Client: My target is a fimbrial subunit from Salmonella enterica: MTLQDEFASLFTAAGQTAGDKDFTIELENCDANVYSSVQARFEGTLDGTDATILKNEDDAENIGVQILDKSSTPMTFNDLQAWSAAVALTEGVTELSMPFTARYISTAVPVKSGTVDATATFYLQYN

The starting nanobody is: EVQLVESGGGLVQAGGSLRLSCAASGSTFGLYATRWYRQAPGKQRELVASINSKGKLTYVDSVKGRFTISRDNAENTLYLQMNSLKPEDTAVYYCWDSDGGIVTLLYWGQGTQVTVSS

Predicted starting complex, target first:
């Protein structure tokens, strides 16, 4: 994902967010007769000491990535207790899309334009 | 979607060489960033080498001068040439090809094992 110069210049301090983009984790073969909801937690390489910020692994600088759950809550990475908001499994459903949002967050200024890309591993909990 | 298969790992003596390959299927190979990661026992996954969409090469400091990432778009293949291998290079190596999104979700289980004996 390319962060353009015009957008990079909008960050004037650390901790500012922009560039929200939705994504999903797609689940198949769900059994709503056994479970009523699903949650996710994430692991990844952090930008620094803030456990909500993934390191950018491409060439834009002073910018990190956050993941938000469906309640717009930033995920805490690498925390076994930090489960996303639960997504209900409706009776008769065998497939489920779990909605999330990725966004940029500045870690310092000036933000340098370039490509932004981060990686994460996820784990599921059925309830 | 792109499907990636890593190969070329194995057991090698320190100072030796291996070439890892990552064969891709799908239409997006080479349009965005491509990368190699590794995960050593008891450690977090780390980026080893990357080629961005503009062809810029990046390496983690511990492999600079020893490893070379390359991409053959005609063969849909990503390579990692590893020379002067050290025991600390022992890890499972994973390839990755961006689909143009902000976050790439990685799945556990695949990769190619590299073991460097002293």
């Amino acid at each position: 994902m390319t962060l353009q110069d015009e957008f990079a210049s909008l960050f004037t301090a650390a901790g500012q967010t922009a560039g929200d983009k939705d994504f999903t984790i797609e689940l198949e073969n769900c059994d709503a007769n056994v479970y009523s909801s699903v949650q996710a937690r994430f692991e990844g390489t952090l930008d620094g000491t803030d456990a909500t910020i993934l390191k950018n692994e491409d060439d834009a600088e002073n910018i990190g990535v956050q993941i938000l759950d469906k309640s717009s809550t930033p995920m805490t990475f690498n925390d076994l207790q930090a489960w996303s908001a639960a997504v209900a499994l409706t009776e008769g459903v065998t497939e489920l899309s779990m909605p999330f949002t990725a966004r940029y967050i500045s870690t310092a200024v000036p933000v340098k334009s370039g490509t932004v890309d981060a990686t994460a591993t996820f784990y599921l909990q059925y309830n | 979607e792109v499907q990636l298969v890593e190969s070329g790992g194995g057991l090698v003596q320190a100072g030796g060489s291996l070439r890892l390959s990552c064969a891709a299927s799908g239409s997006t190979f080479g349009l965005y960033a491509t990368r190699w990661y590794r995960q050593a026992p008891g450690k977090q996954r780390e980026l080893v080498a990357s080629i961005n969409s503009k062809g810029k090469l990046t390496y983690v400091d511990s492999v600079k001068g020893r490893f070379t990432i390359s991409r053959d778009n005609a063969e849909n293949t990503l390579y990692l040439q590893m020379n002067s291998l050290k025991p600390e290079d022992t890890a499972v190596y994973y390839c990755w090809d961006s689909d143009g999104g902000i976050v790439t979700l990685l799945y556990w289980g695949q990769g190619t094992q590299v073991t460097v004996s002293s």

How does it sit?

Consultant: It has no reliable placement on the target. All structures and binding effects here are computed, with nothing measured in an assay. Numbering is sequential along each chain, rather than by an antibody scheme.

Client: What do A33K and R35K in CDR1 do?

Consultant: Predicted affinity falls, so the start stays. Lysines replace a small alanine and an already positive arginine, but neither design settles on the target, leaving no contacts to explain the drop.

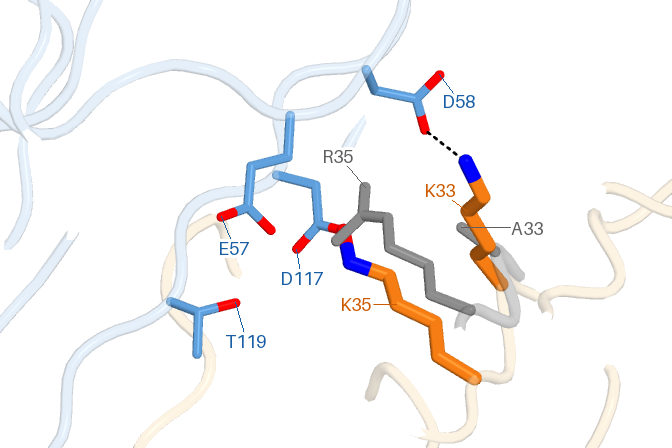
A33K and R35K near target Glu57, Asp58 and Asp117, with old side chains gray, new ones orange and target residues blue. Each close-up shows one of several predicted models, with close polar atoms joined by dashes; the text follows the consensus of the predictions, so the two can differ.

Client: And G101N with L105I in CDR3?

Consultant: This is a better predicted binder and becomes the best design so far. A defined pose appears: Asn101 hydrogen-bonds to target Lys21, and Ile105 rests against target Phe23 and Phe122, whose rings suit a hydrophobic partner. Either mutation could be responsible.

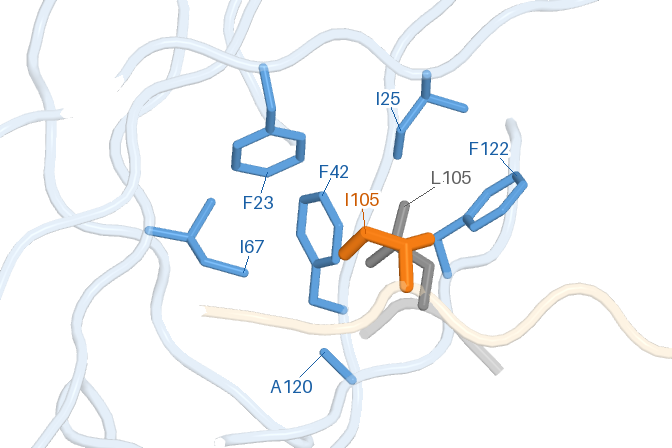
L105I among target Phe23, Ile25, Phe42 and Phe122.

Client: What about adding N52L in CDR2 and L106W in CDR3?

Consultant: Predicted affinity rises sharply, and both carry forward. Leu52 still lies against target Asp58, without asparagine's hydrogen bond. Trp106 keeps the backbone bonds to target Ala120 and Thr121 but loses leucine's packing on Thr119 and Ala120.

Those losses don't explain a gain, but shifts elsewhere might. Binder Arg35 moves its packing from target Thr119 to Glu57 and bonds to the target's Asp117 backbone. Binder Tyr37 gains a hydrogen bond to Glu57, while binder Val103 leaves target Phe23.

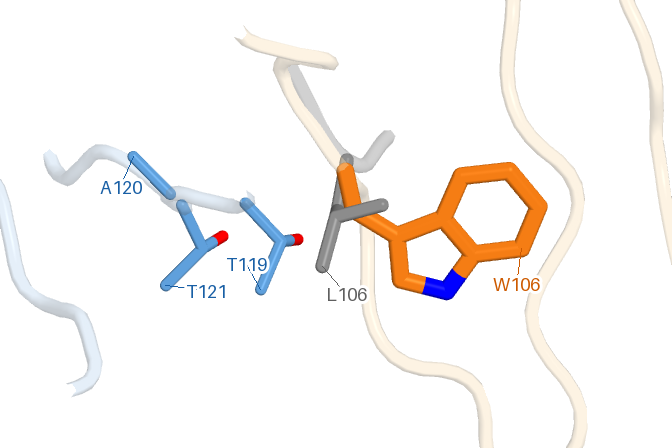
L106W beside target Thr119, Ala120 and Thr121.

Client: How do G30S in CDR1 and S53L in CDR2 fare?

Consultant: They make a much poorer predicted binder and are dropped. Gly30 has no lasting target contact, whereas Ser53 hydrogen-bonds to target Asp58 and Thr115. Leucine lacks serine's hydroxyl, which may be why the variant has no dependable pose.

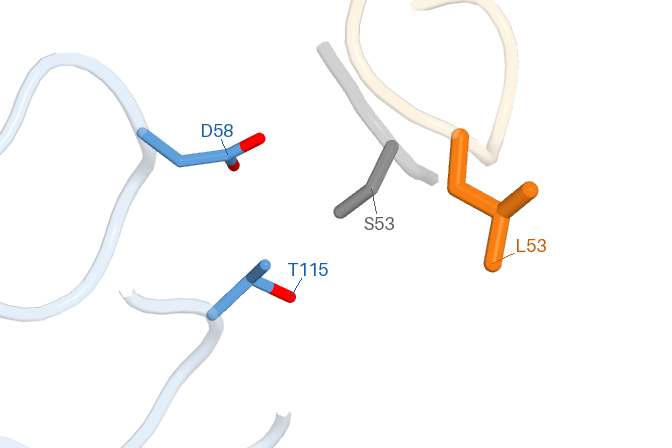
S53L overlaid on the earlier pose, near target Asp58 and Thr115.

Client: And S53T with T104V in CDR3?

Consultant: Predicted affinity falls steeply, so neither stays. Thr104 hydrogen-bonds to target Asp117 and pairs its backbone with target Ala118 and Ala120. Valine has a similar shape but no hydroxyl, while Thr53 keeps a hydroxyl and adds a methyl. Lost bonding or crowding could explain why the placement becomes uncertain.

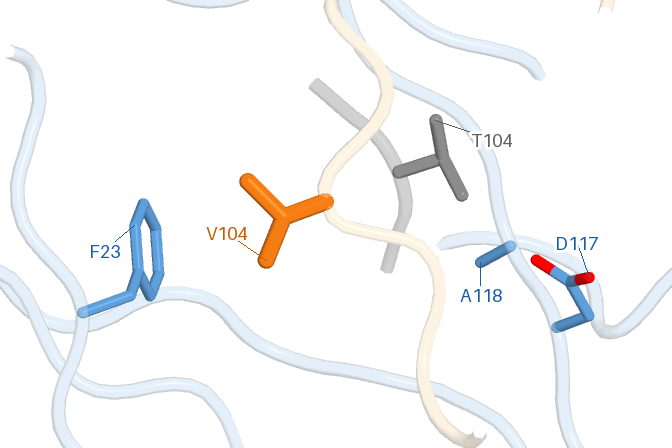
T104V overlaid on the earlier pose, near target Phe23, Asp117 and Ala118.

Client: What happens with A33R and L52N?

Consultant: The result is a far poorer predicted binder, also discarded. Ala33 only brushes target Asp58 and Asp117, and Leu52 leans on Asp58; the variant has no clear pose. Since Asn52 allows one in an earlier design, arginine may be too large here despite its complementary charge.

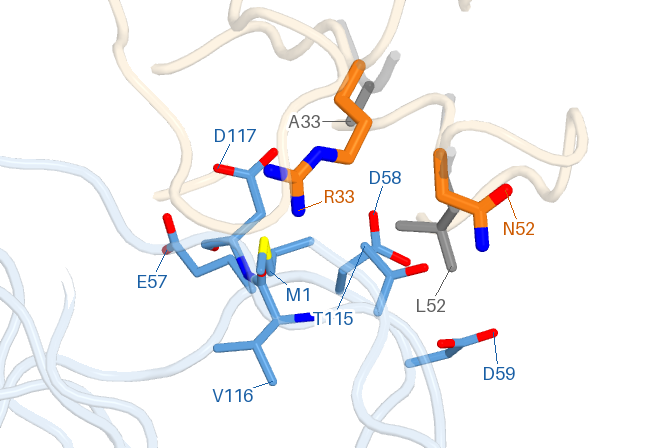
A33R and L52N overlaid on the earlier pose, near target Asp58 and Asp117.

Client: What about R35N with I102V in CDR3?

Consultant: A large fall in predicted affinity rules them out. Arg35 forms salt bridges with target Glu57 and Asp117, which neutral asparagine cannot do. Binder Ile102 nestles among the target's Met1, Val65, Ala102, Arg103 and Tyr104, a space valine may underfill. With no trustworthy new pose, both remain suspects.

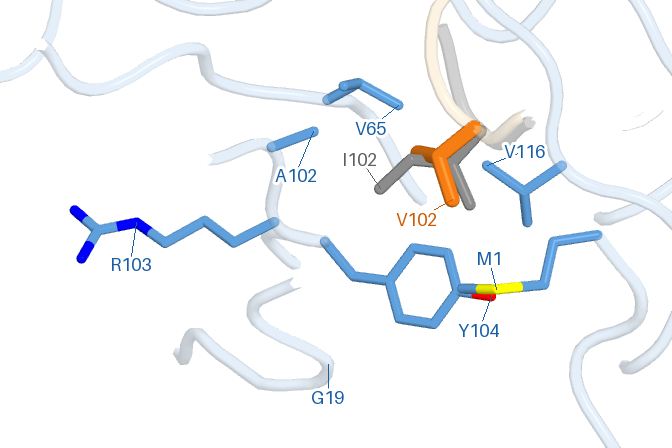
I102V among target Met1, Val65, Ala102 and Tyr104.

Client: Suppose the step is I105L with W106L?

Consultant: Restoring both leucines gives a poorer predicted binder, so Ile105 and Trp106 stay. Leu105 keeps target Phe23 but trades Phe122 for Ile25. Leu106 regains packing on target Thr119 and Ala120 but loses the bond to Thr121, which binder Trp108 now bonds instead. Binder Arg35 and Trp96 also lose contacts, suggesting the disturbance spreads.

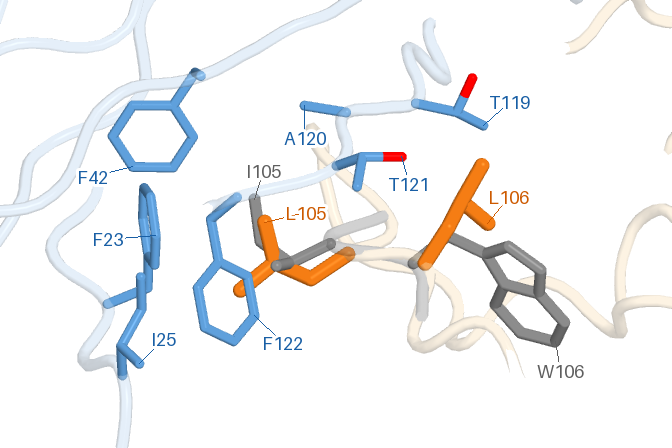
I105L and W106L near target Phe23, Ile25, Thr121 and Phe122.

Client: And N101L with T104F?

Consultant: Predicted affinity falls a long way, and the pair is dropped. In the best design so far, Asn101 only grazes the target, Lys21 included, while Thr104 bonds to target Asp117. Phenylalanine would put a bulky nonpolar ring beside that acid, plausibly contributing to the loss of a defined pose.

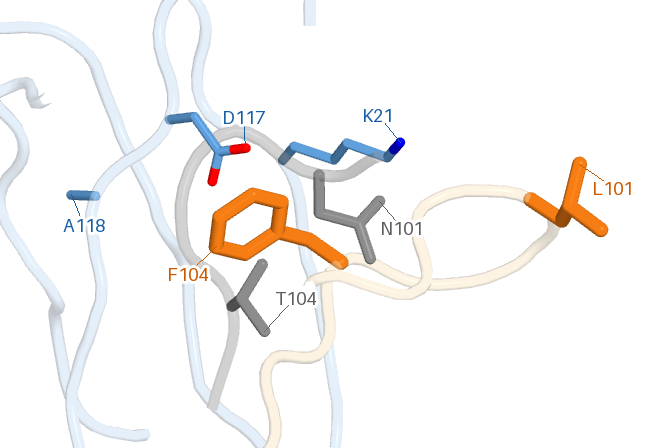
N101L and T104F overlaid on the earlier pose, near target Lys21, Asp117 and Ala118.

Client: How about N101G with W106Q?

Consultant: That is a much poorer predicted binder and isn't kept. Gly101, like asparagine, makes only glancing contact. Gln106 holds the backbone bond to target Ala120 but loses Thr121, which binder Trp108 picks up. Target Glu57 loses its salt bridge to Arg35 and hydrogen bond to Tyr37, and binder Gly100 loses its bond to target Met1. The replaced residues may therefore support the interface indirectly.

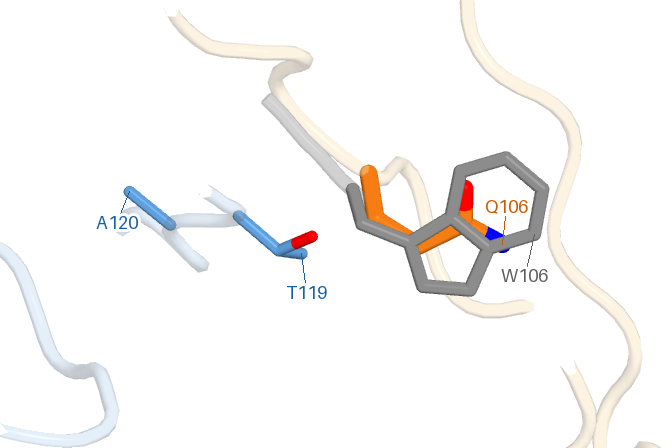
W106Q beside target Thr119 and Ala120.

Client: What do L52N and S53H do together?

Consultant: Predicted affinity falls heavily, so both are set aside. Leu52 and Ser53 both engage target Asp58, and the variant has no convincing placement. Histidine can hydrogen-bond, but its ring may not fit where serine does.

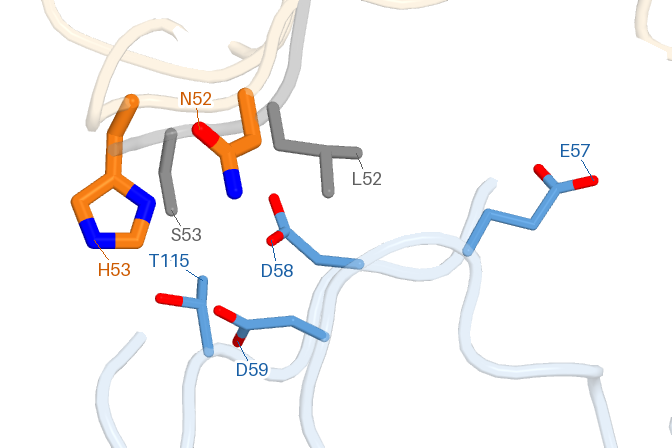
L52N and S53H overlaid on the earlier pose, near target Asp58 and Thr115.

Client: And S53P with G100L in CDR3?

Consultant: They yield a far poorer predicted binder and go no further. Ser53 uses its backbone to bond target Asp58, as Gly100 does with target Met1. Proline has no amide hydrogen, and leucine restricts shapes open to glycine, so either could account for the unresolved pose.

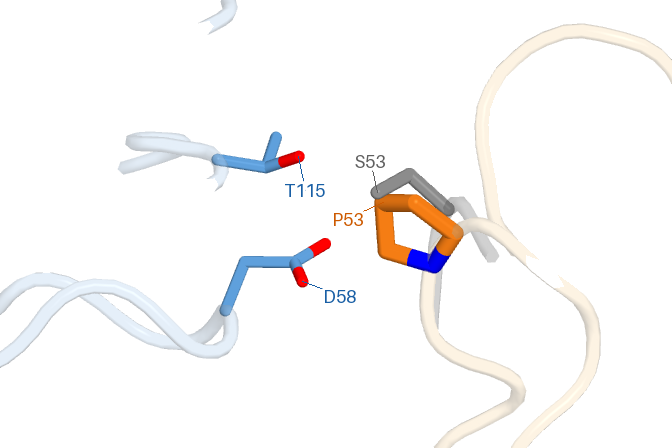
S53P overlaid on the earlier pose, near target Asp58 and Thr115.

Client: What about S53Y with I105L?

Consultant: Predicted affinity falls greatly, and neither is retained. Ser53's hydrogen bonds and Ile105's packing against aromatic rings give way to an uncertain placement. Leu105 permits a pose alongside W106L, so bulky tyrosine is the likelier cause, though it isn't isolated.

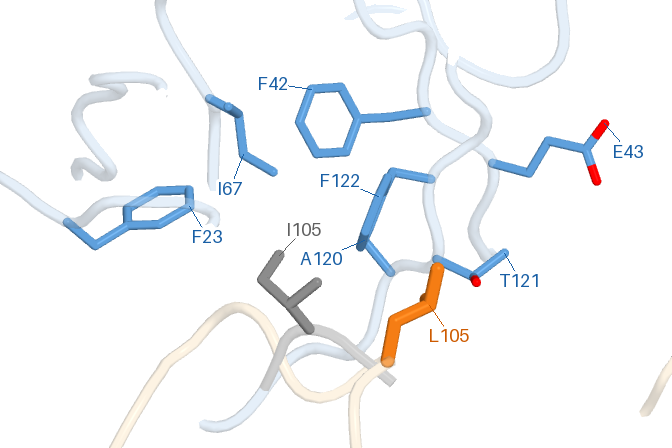
I105L overlaid on the earlier pose, near target Phe23, Phe42 and Phe122.

Client: And S98K with V103M, both in CDR3?

Consultant: This much poorer predicted binder is rejected too. Ser98 hydrogen-bonds to target Asp117, and Val103 fits against target Val65, Ile67, Ala118 and Thr119. Both replacements are longer and may overfill these sites, but there is no reliable pose to confirm it.

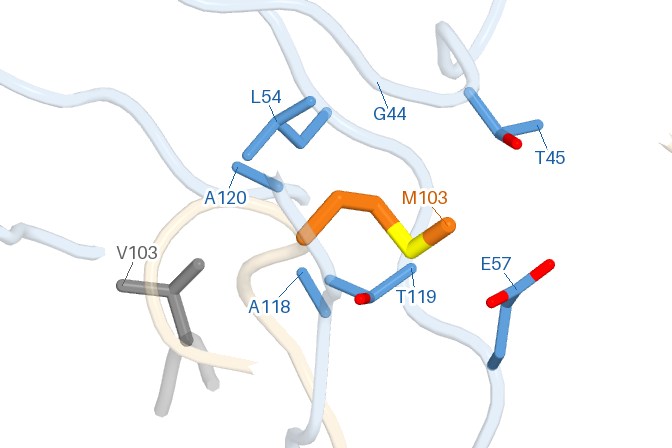
V103M overlaid on the earlier pose, near target Leu54, Ala118 and Thr119.

Client: What comes of A33G in CDR1 with Y107V in CDR3?

Consultant: Predicted affinity rises, making this the best design so far. Gly33 gives up alanine's faint contact with target Asp58 and Asp117, while Val107 meets target Phe122 just as tyrosine does. Smaller residues may ease the fit, but the contacts don't explain the gain.

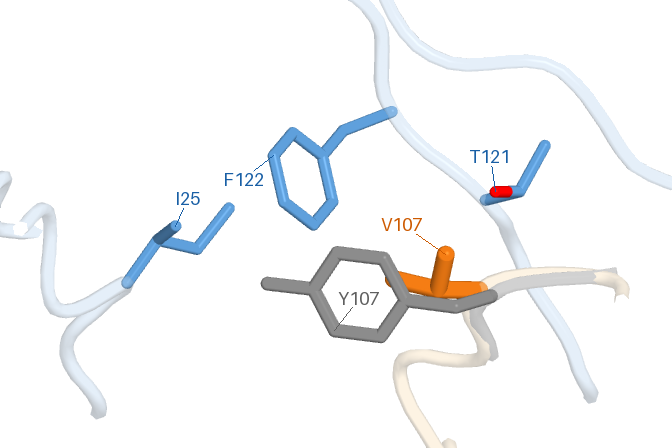
Y107V near target Ile25, Thr121 and Phe122.

Client: And G30S with W96N in CDR3?

Consultant: Predicted affinity is essentially unchanged, so they aren't adopted. Position 30 still has no steady contact. Asn96 preserves tryptophan's hydrogen bond to target Thr119 without its packing. Binder Tyr37 and Trp108 gain contacts with that threonine, perhaps offsetting this and other losses at binder Arg35, Ser53 and Ile102.

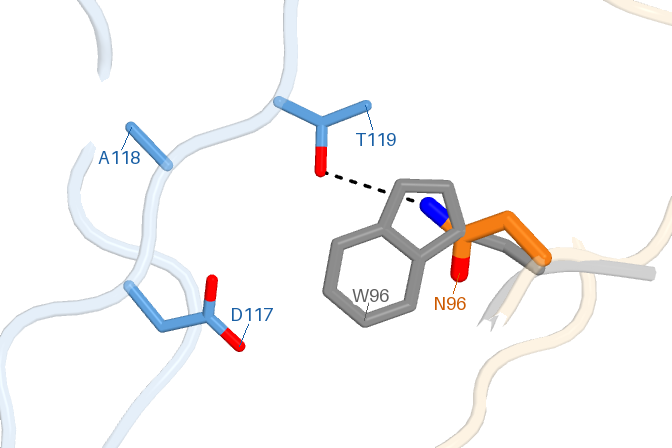
W96N near target Asp117, Ala118 and Thr119.

Client: Which design is best overall?

Consultant: The one carrying A33G, N52L, G101N, L105I, L106W and Y107V, a far better predicted binder than the start, with a confidently modelled interface: EVQLVESGGGLVQAGGSLRLSCAASGSTFGLYGTRWYRQAPGKQRELVASILSKGKLTYVDSVKGRFTISRDNAENTLYLQMNSLKPEDTAVYYCWDSDGNIVTIWVWGQGTQVTVSS

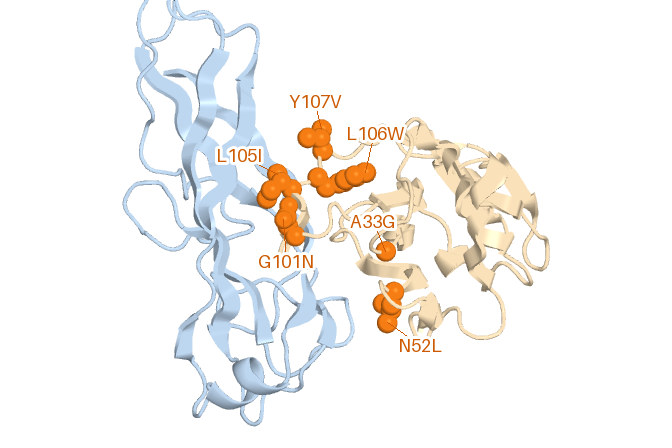
The whole final complex, target pale blue and binder pale orange, with side chains that differ from the start as orange spheres.

Client: So what does this target want from a binder?

Consultant: The predictions favor a CDR3 that runs alongside the target's Ala118 to Thr121 strand, held by backbone bonds from binder Ile102, Thr104 and Trp106. Branched hydrophobic side chains complete the fit: binder Ile102 and Val103 around target Val65, Ile105 against target Phe23 and Phe122, and Val107 on Phe122.

They also favor matching the target's acids. Binder Arg35 bridges Glu57 and Asp117, Lys54 pairs with Asp59, and Leu52 covers Asp58. Binder hydroxyls add hydrogen bonds, from Tyr37 to Glu57, Ser53 to Asp58, and Ser98 and Thr104 to Asp117.

Because the mutations come in pairs, individual preferences are inferences. Still, the predictions favor keeping binder position 33 small and tryptophan at 106, and avoiding replacement of Ser53, loss of the Arg35 charge or Thr104 hydroxyl, and longer side chains at 98, 100 and 103.